# Fitting a nanobody to an S4 domain protein

The starting design is a 114-residue nanobody that rests its framework and its three binding loops, the CDRs, against strands and loops of an RNA-binding S4 domain-containing protein from Roseobacteraceae.

Target sequence: MTDSSGIPSMRIDKWLWHARFFKTRGRASEIAGSGGLRVNGARISKPAHLVRVGDVLTFQQERQTRIVEITRMTERRGPAPEAQSAYIDCSPEPVHDPGAPQSLPGRPDKKQRRQARQSGLGRLE

Starting nanobody: QVQLQESGGGLVQAGGSLRLSCAASGSTISNKWSGWYRQAPGKQREFVAISRNERTNYAGSVKGRFTISRDNAKNTVYLQMNSLEPEDTAVYYCNVLLDLRFYWGQGTQVTVSA

Computed backbone of the complex, before any changes:
């Protein structure tokens, strides 16, 4: 899919959901339609607004200002590492001191640690 | 108004190296996100590298071969490109994030021959 310039594009609400900034597409649509989301500095109001690689999104997520640059259009809402590969996090540092984690969304997922040892310890389901 | 001027492109054989420069005027790039994208003919523009202070990010395809750096006193960002491959052939654009949007240079051509 491409826009009028021939560059691939997709709806901003779908991209935000695929990139895991919001848990549901409905929530992403609400945020995109609320007037609290900017694309390249310009406020947008339609959840169907098209975005493309190189666009800079500014929005609030759980009271944190997020500034992200889209680096890839997404095909699905995949696992967190896949989602994180679709953008560069340019968000301001949290107010907290140095040593805080980078401004990436969320804390590391337990799955990312992959608990082979714990799976042996009695995943006795 | 901010203006970005790329230089350092050219023709190089595979395995060679080039260093791109992007000089900024009209605004400082100190403490700002600034970096490089590239666009090959018939392809979409793709991310290459970006940095702000000590934070850097690279596209997977260039990690280990390309190094972004900057000289804030000269208001300039650099891209050192080593072990160049024909797939690196593209117009390279620099950018800077200001006012919640990127400003772009005009681009410099890099051509890597087999």
């Amino acid at each position: 899919m491409t826009d009028s310039s021939g560059i691939p594009s997709m709806r901003i609400d779908k991209w935000l959901w695929h990139a895991r900034f919001f848990k549901t597409r409905g929530r992403a649509s609400e945020i995109a339609g609320s007037g609290g989301l900017r694309v390249n500095g310009a406020r947008i109001s339609k959840p169907a607004h098209l975005v493309r690689v190189g666009d800079v999104l500014t929005f609030q997520q759980e009271r944190q200002t997020r500034i992200v640059e889209i680096t890839r259009m997404t095909e699905r809402r995949g696992p967190a590492p896949e989602a994180q590969s679709a953008y560069i996090d340019c968000s301001p540092e949290p107010v907290h001191d140095p040593g805080a984690p980078q401004s990436l969304p969320g804390r590391p997922d337990k799955k990312q640690r992959r608990q082979a040892r714990q799976s042996g310890l009695g995943r006795l389901e | 108004q901010v203006q970005l001027q790329e230089s350092g492109g050219g023709l190089v054989q595979a395995g060679g190296s080039l260093r791109l420069s992007c000089a900024a005027s009209g605004s400082t790039i100190s403490n700002k996100w600034s970096g490089w994208y590239r666009q090959a003919p018939g392809k979409q523009r793709e991310f290459v590298a970006i940095s702000r202070n000590e934070r850097t990010n690279y596209a997977g395809s260039v990690k280990g071969r390309f190094t972004i750096s900057r000289d804030n006193a000269k208001n300039t960002v650099y891209l050192q490109m080593n072990s160049l491959e024909p797939e690196d052939t593209a117009v390279y654009y620099c950018n800077v994030l200001l006012d919640l949007r990127f400003y772009w240079g005009q681009g410099t051509q890099v051509t890597v021959s087999a």

Every structure and binding outcome here is computed rather than measured. Residues are numbered sequentially along each chain, not by an antibody scheme.

In CDR3, L97 and F102 share target V56, R101 lies against target N40, and L100 touches target T58 while forming a backbone hydrogen bond with target G41. Framework Y37 hydrogen-bonds to target E69, and F47 covers target T71 and I88. In CDR1, W33 meets target C90, while R55 of CDR2 forms a salt bridge with target E93.

Each trial changes binder residues in the incumbent, the best design so far.

## CDR3 and its CDR1 neighbours

Problem 1. Neither K32 in CDR1 nor L98 in CDR3 keeps steady contact with the target. Would K32→R/L98→M bind better or worse than the starting design?

Solution. Better, by prediction, and both changes carry forward. The new residues make no lasting contact either, but binder Y37 gains a hydrogen bond to the backbone of target I70. The benefit may be indirect, and neither change can claim it alone.

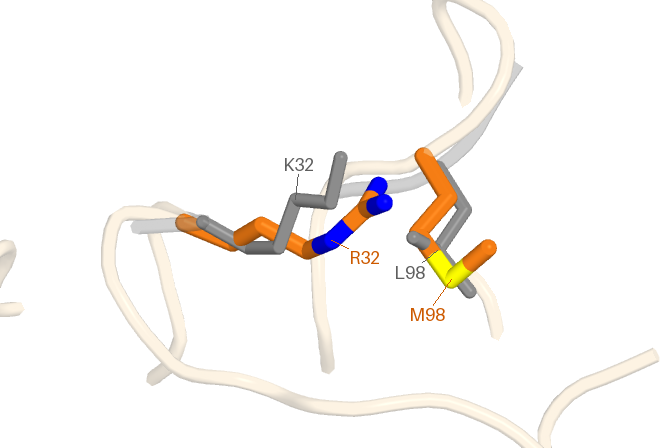
K32→R/L98→M is shown with old side chains gray and new ones orange; target residues, blue in close-ups, are too distant to appear here. These views use one predicted model apiece and draw its polar contacts as dashes; the text follows the consensus of the predictions, so the two can differ.

Problem 2. Binder D99 grazes target G41, while L100 bonds to that residue's backbone and rests on target T58 and I67. Can you tell whether binding gets worse or better with D99→P/L100→T?

Solution. Far worse, the prediction says, and no reliable pose emerges. Proline restricts the backbone right beside a hydrogen bond, and threonine offers less nonpolar surface than leucine. Either could unsettle the loop.

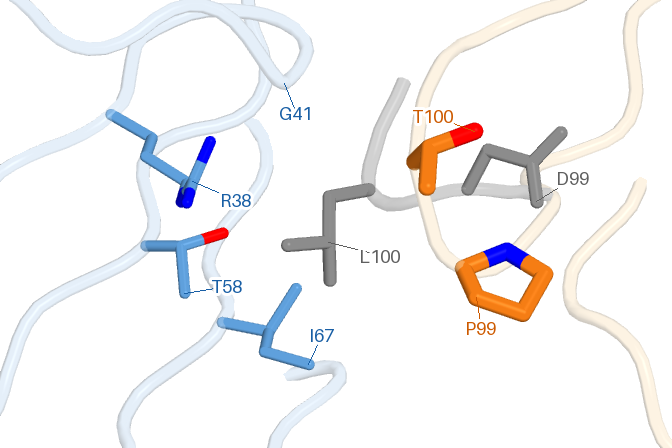
D99→P/L100→T is overlaid beside target R38, G41, T58 and I67.

Problem 3. Binder L97 sits against target V56 and C90, and R101 against target N40. Is L97→F/R101→T a stronger binder?

Solution. No, it is predicted to be much weaker, and its placement is uncertain. A rigid ring may fit poorly where leucine sits, or threonine may fail to replace arginine's long side chain.

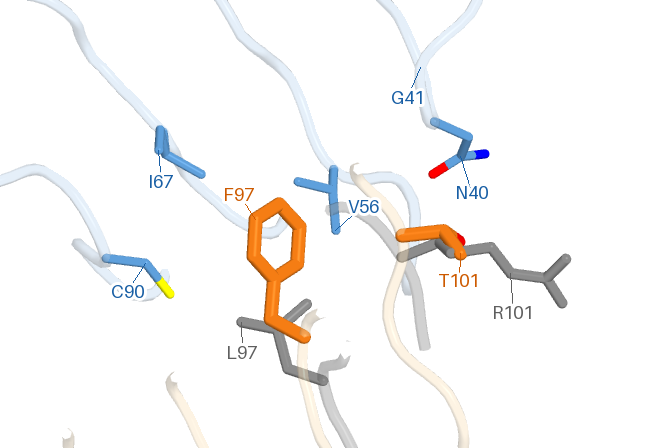
L97→F/R101→T appears with target N40, G41, V56, I67 and C90.

Problem 4. Binder W33 touches target C90, and F102 lies across target V56 and E69. How does W33→L/F102→H bind compared with the incumbent?

Solution. It is expected to bind far more weakly. With no trustworthy pose, the reason is an inference: leucine is smaller than tryptophan and histidine more polar than phenylalanine, so both may give up hydrophobic contact.

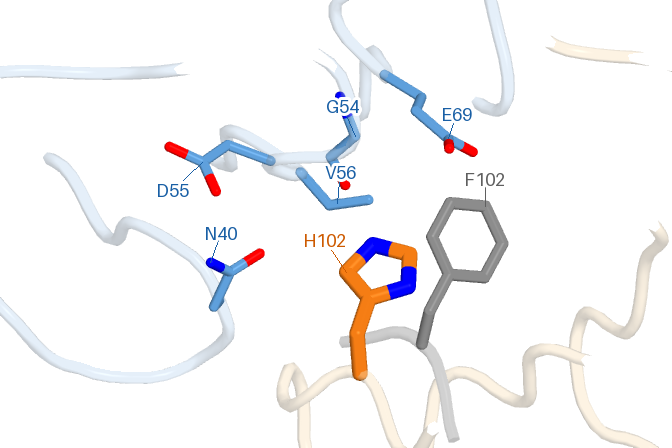
F102→H appears with target N40, G54, D55, V56 and E69.

## CDR2 beside target I88

Problem 5. Binder N57 leans on target I88, and R101 on target N40. Does N57→R/R101→S improve binding, or is it a liability?

Solution. It is a large predicted liability. R57 still touches target I88 and hydrogen-bonds to the backbone of target Q84 and Y87, while S101 bonds to the backbone of target N40. But the pose shifts, and binder Y37 loses its contact with target V53 and its bond to target I70. The new hydrogen bonds apparently do not repay the disturbance elsewhere.

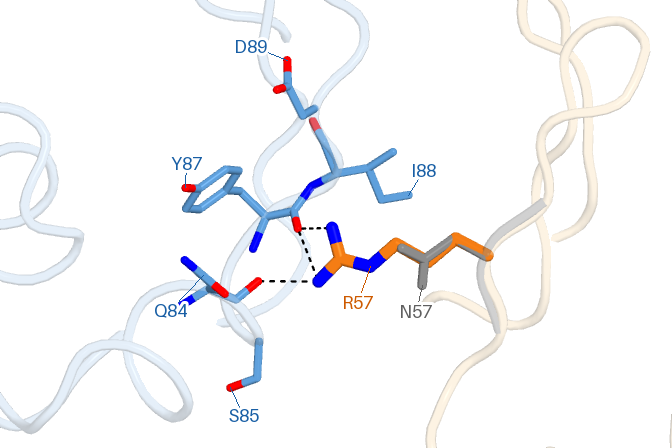
N57→R is overlaid beside target Q84, S85, Y87, I88 and D89.

Problem 6. Binder N57 contacts target I88, and L100 engages target G41, T58 and I67. Would N57→I/L100→F bind better or worse than the incumbent?

Solution. Far worse, as modelled. The nanobody takes a different pose, in which I57 only brushes target C90 and F100 only brushes target G54. The old contacts at both positions vanish, suggesting that added hydrophobic bulk cannot substitute for fit.

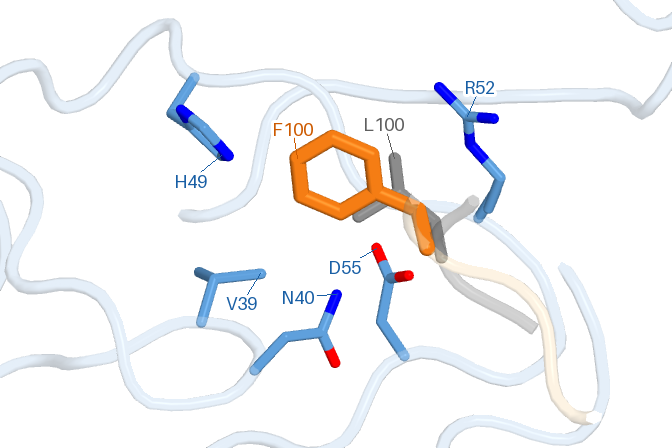
L100→F is overlaid beside target V39, N40, H49, R52 and D55.

## Around target G41, V56 and C90

Problem 7. Binder L100 and R101 meet adjacent target loop residues, G41 and N40, and the leucine also covers target T58 and I67. Can you say whether binding gets worse or better with L100→Y/R101→E?

Solution. Much worse is the prediction, with no dependable pose. Tyrosine may be too bulky for leucine's place, and glutamate reverses the charge next door. Their effects cannot be separated.

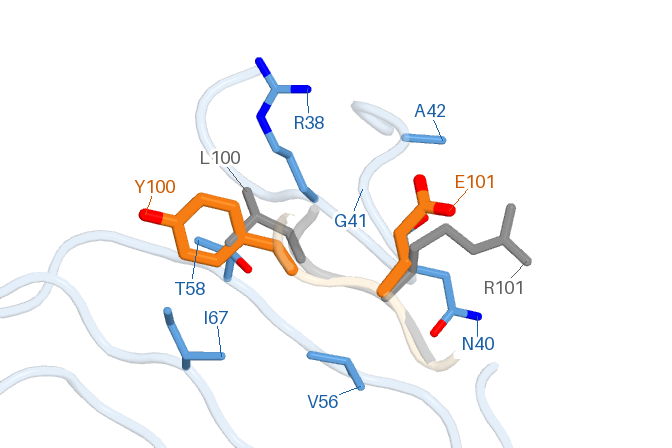
L100→Y/R101→E is overlaid near target R38, N40, G41, T58 and I67.

Problem 8. Binder L100 touches target G41, T58 and I67, R101 touches target N40, and F102 touches target V56 and E69. Is L100→Y/R101→K/F102→Q a stronger binder?

Solution. No, it is computed to be far weaker and finds no convincing placement. Keeping the positive charge at 101 is not enough here. The tyrosine's size or the polar glutamine beside target V56 could be responsible.

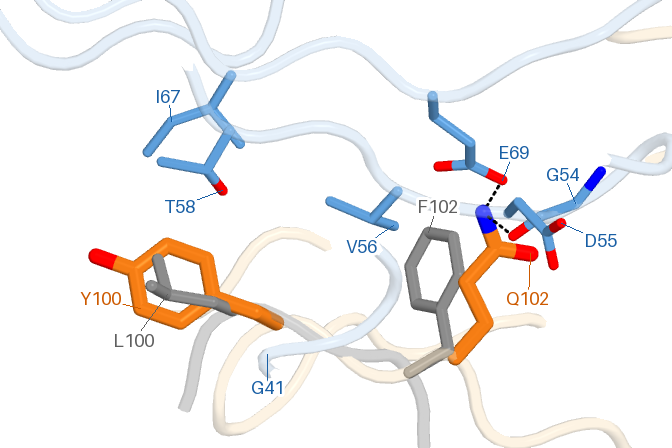
L100→Y/F102→Q appears with target G41, V56, T58, I67 and E69.

Problem 9. Binder W33 meets target C90, R101 meets target N40, and F102 covers target V56 and E69. How does W33→M/R101→H/F102→E compare with the incumbent?

Solution. It binds much more weakly in the prediction, leaving its contacts unresolved. Glutamate at 102 would put a negative charge near target E69, a plausible penalty, though the loss of two aromatic side chains and an arginine clouds the cause.

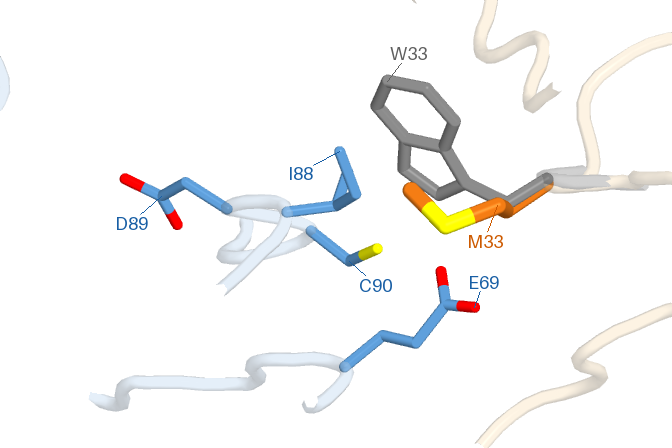
W33→M is overlaid beside target E69, I88, D89 and C90.

Problem 10. Binder W33 rests on target C90, while L100 holds target G41, T58 and I67. Does W33→I/L100→W improve binding, or is it a liability?

Solution. It is a severe liability by computation, and no clear pose results. Isoleucine may leave a gap at one site while tryptophan crowds the other.

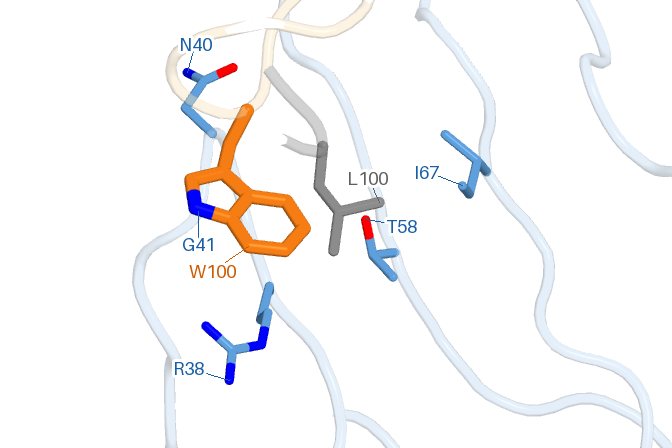
L100→W appears with target R38, N40, G41, T58 and I67.

Problem 11. Binder L100 spans target G41, T58 and I67, beside R101 on target N40. Would L100→K/R101→Y bind better or worse than the incumbent?

Solution. Far worse is expected, and the variant cannot be placed reliably. Lysine would bring a charge onto a largely nonpolar patch near target R38, which is probably unwelcome, though the tyrosine may also contribute.

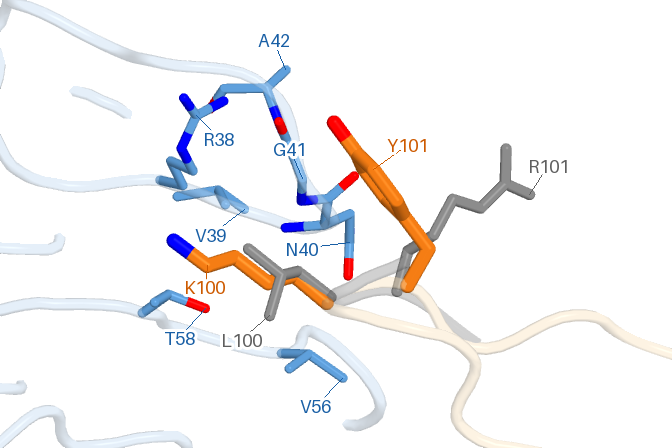
L100→K/R101→Y is overlaid near target R38, N40, G41, V56 and T58.

## CDR2 and CDR3 along the target's strands

Problem 12. Binder S30 and R52 have no stable target contacts, while L97 lies on target V56 and C90. Can you tell whether binding gets worse or better with S30→I/R52→K/L97→M?

Solution. Better, according to the prediction, and this becomes the incumbent. M97 keeps both target partners, while I30 and K52 gain no steady ones. Flexible, nonpolar methionine may settle more comfortably here, but the unchanged contacts do not explain the gain or identify its source.

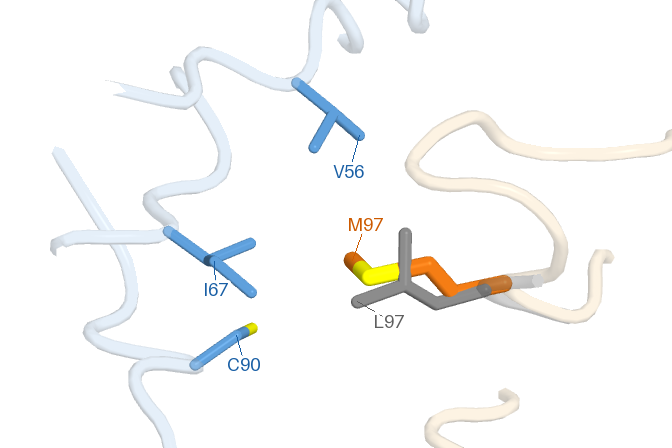
L97→M appears with target V56, I67 and C90.

Problem 13. In the incumbent, R55 hydrogen-bonds to the backbone of target D89, and L100 still engages target G41, T58 and I67. Is R55→M/L100→M a stronger binder?

Solution. No, it is modelled as much weaker, without a settled pose. Methionine's side chain cannot supply arginine's hydrogen bond, and at 100 it may miss leucine's branched fit. Either loss could matter.

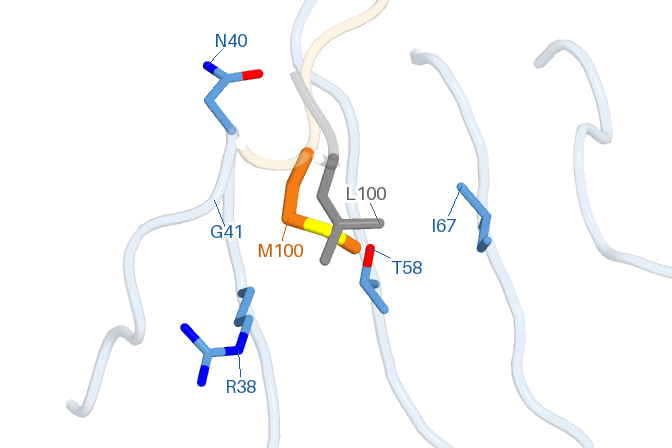
L100→M appears with target R38, N40, G41, T58 and I67.

Problem 14. Binder I50 lightly touches target E69 and I88, while L100 bonds to target G41 and covers target T58 and I67. How does I50→L/L100→G bind compared with the incumbent?

Solution. Its predicted binding is far weaker. L50 rests on target I88, and G100 keeps the backbone bond but loses leucine's packing. The pose shifts: binder M97 reaches target I67, but binder Y37, Q44 and F47 lose target G54, P8 and T71, respectively. The backbone bond alone seems insufficient to hold the arrangement, although the change at 50 may also move it.

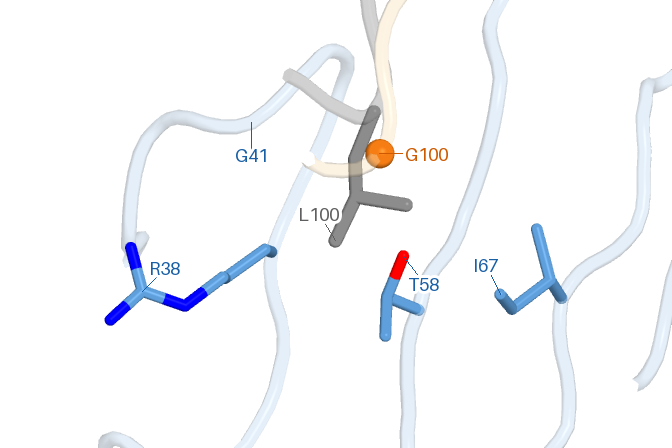
L100→G appears with target R38, G41, T58 and I67.

Problem 15. Binder M97 covers target V56 and C90, and L100 contacts target G41, T58 and I67. Does M97→T/L100→Q improve binding, or is it a liability?

Solution. It is predicted to be a major liability, and no credible pose remains. Both changes put polar groups where nonpolar side chains meet the target, probably weakening the hydrophobic patch.

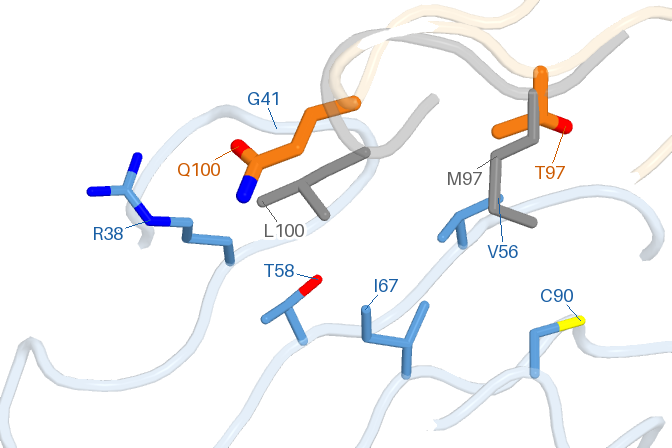
M97→T/L100→Q is overlaid near target G41, V56, T58, I67 and C90.

Problem 16. Binder D99 skims target G41, and F102 rests on target V56 and E69. Would D99→N/F102→L bind better or worse than the incumbent?

Solution. Better, as computed, and both changes are kept. N99 lightly touches target N40 and G41, while L102 retains target V56 and E69 and adds target G54. An aromatic ring therefore appears unnecessary at 102. Leucine's fit, the removal of a charge at 99, or both may account for the gain.

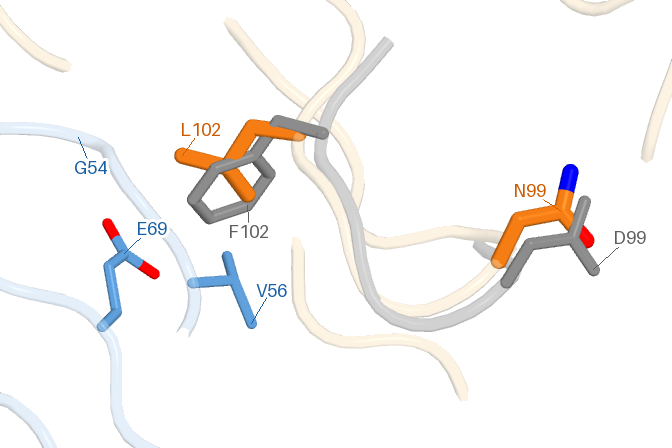
D99→N/F102→L appears with target G54, V56 and E69.

## The whole interface

The best design comes from trial 16 and carries S30→I/K32→R/R52→K/L97→M/L98→M/D99→N/F102→L. It is predicted to bind far better than the start, with a confidently modelled interface.

Final nanobody: QVQLQESGGGLVQAGGSLRLSCAASGSTIINRWSGWYRQAPGKQREFVAISKNERTNYAGSVKGRFTISRDNAKNTVYLQMNSLEPEDTAVYYCNVMMNLRLYWGQGTQVTVSA

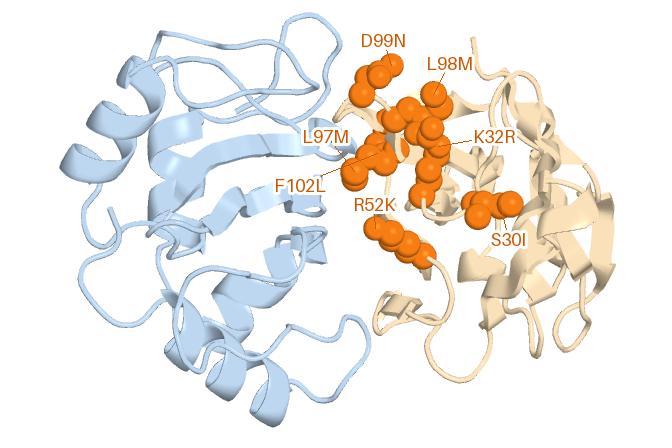
The final complex shows the target in pale blue and the binder in pale orange, with side chains that differ from the start as orange spheres.

The predictions favor medium-sized, nonpolar CDR3 side chains against the target's strands: methionine or leucine at 97 on target V56 and C90, leucine at 100 on target T58 and I67, and leucine at 102 on target G54, V56 and E69, where phenylalanine also serves. Binder L100 adds a backbone bond to target G41. Every variant replacing it fares far worse, though always alongside another change. The same pattern and caveat support keeping binder W33 on target C90, N57 on target I88 and R101 on target N40.

The framework carries part of the interface too. The favored pose has binder Y37 hydrogen-bonded to target E69 and the backbone of target I70, F47 on target T71 and I88, I50 on target I88, and Q44 on target P8.

The predictions disfavor combinations that put rings at binder positions 97 or 100, put polar or charged side chains at 97, 100 or 102, or gain hydrogen bonds while displacing the framework. They favor modest changes that preserve the nonpolar contacts, with more freedom at positions that make little or no contact with the target.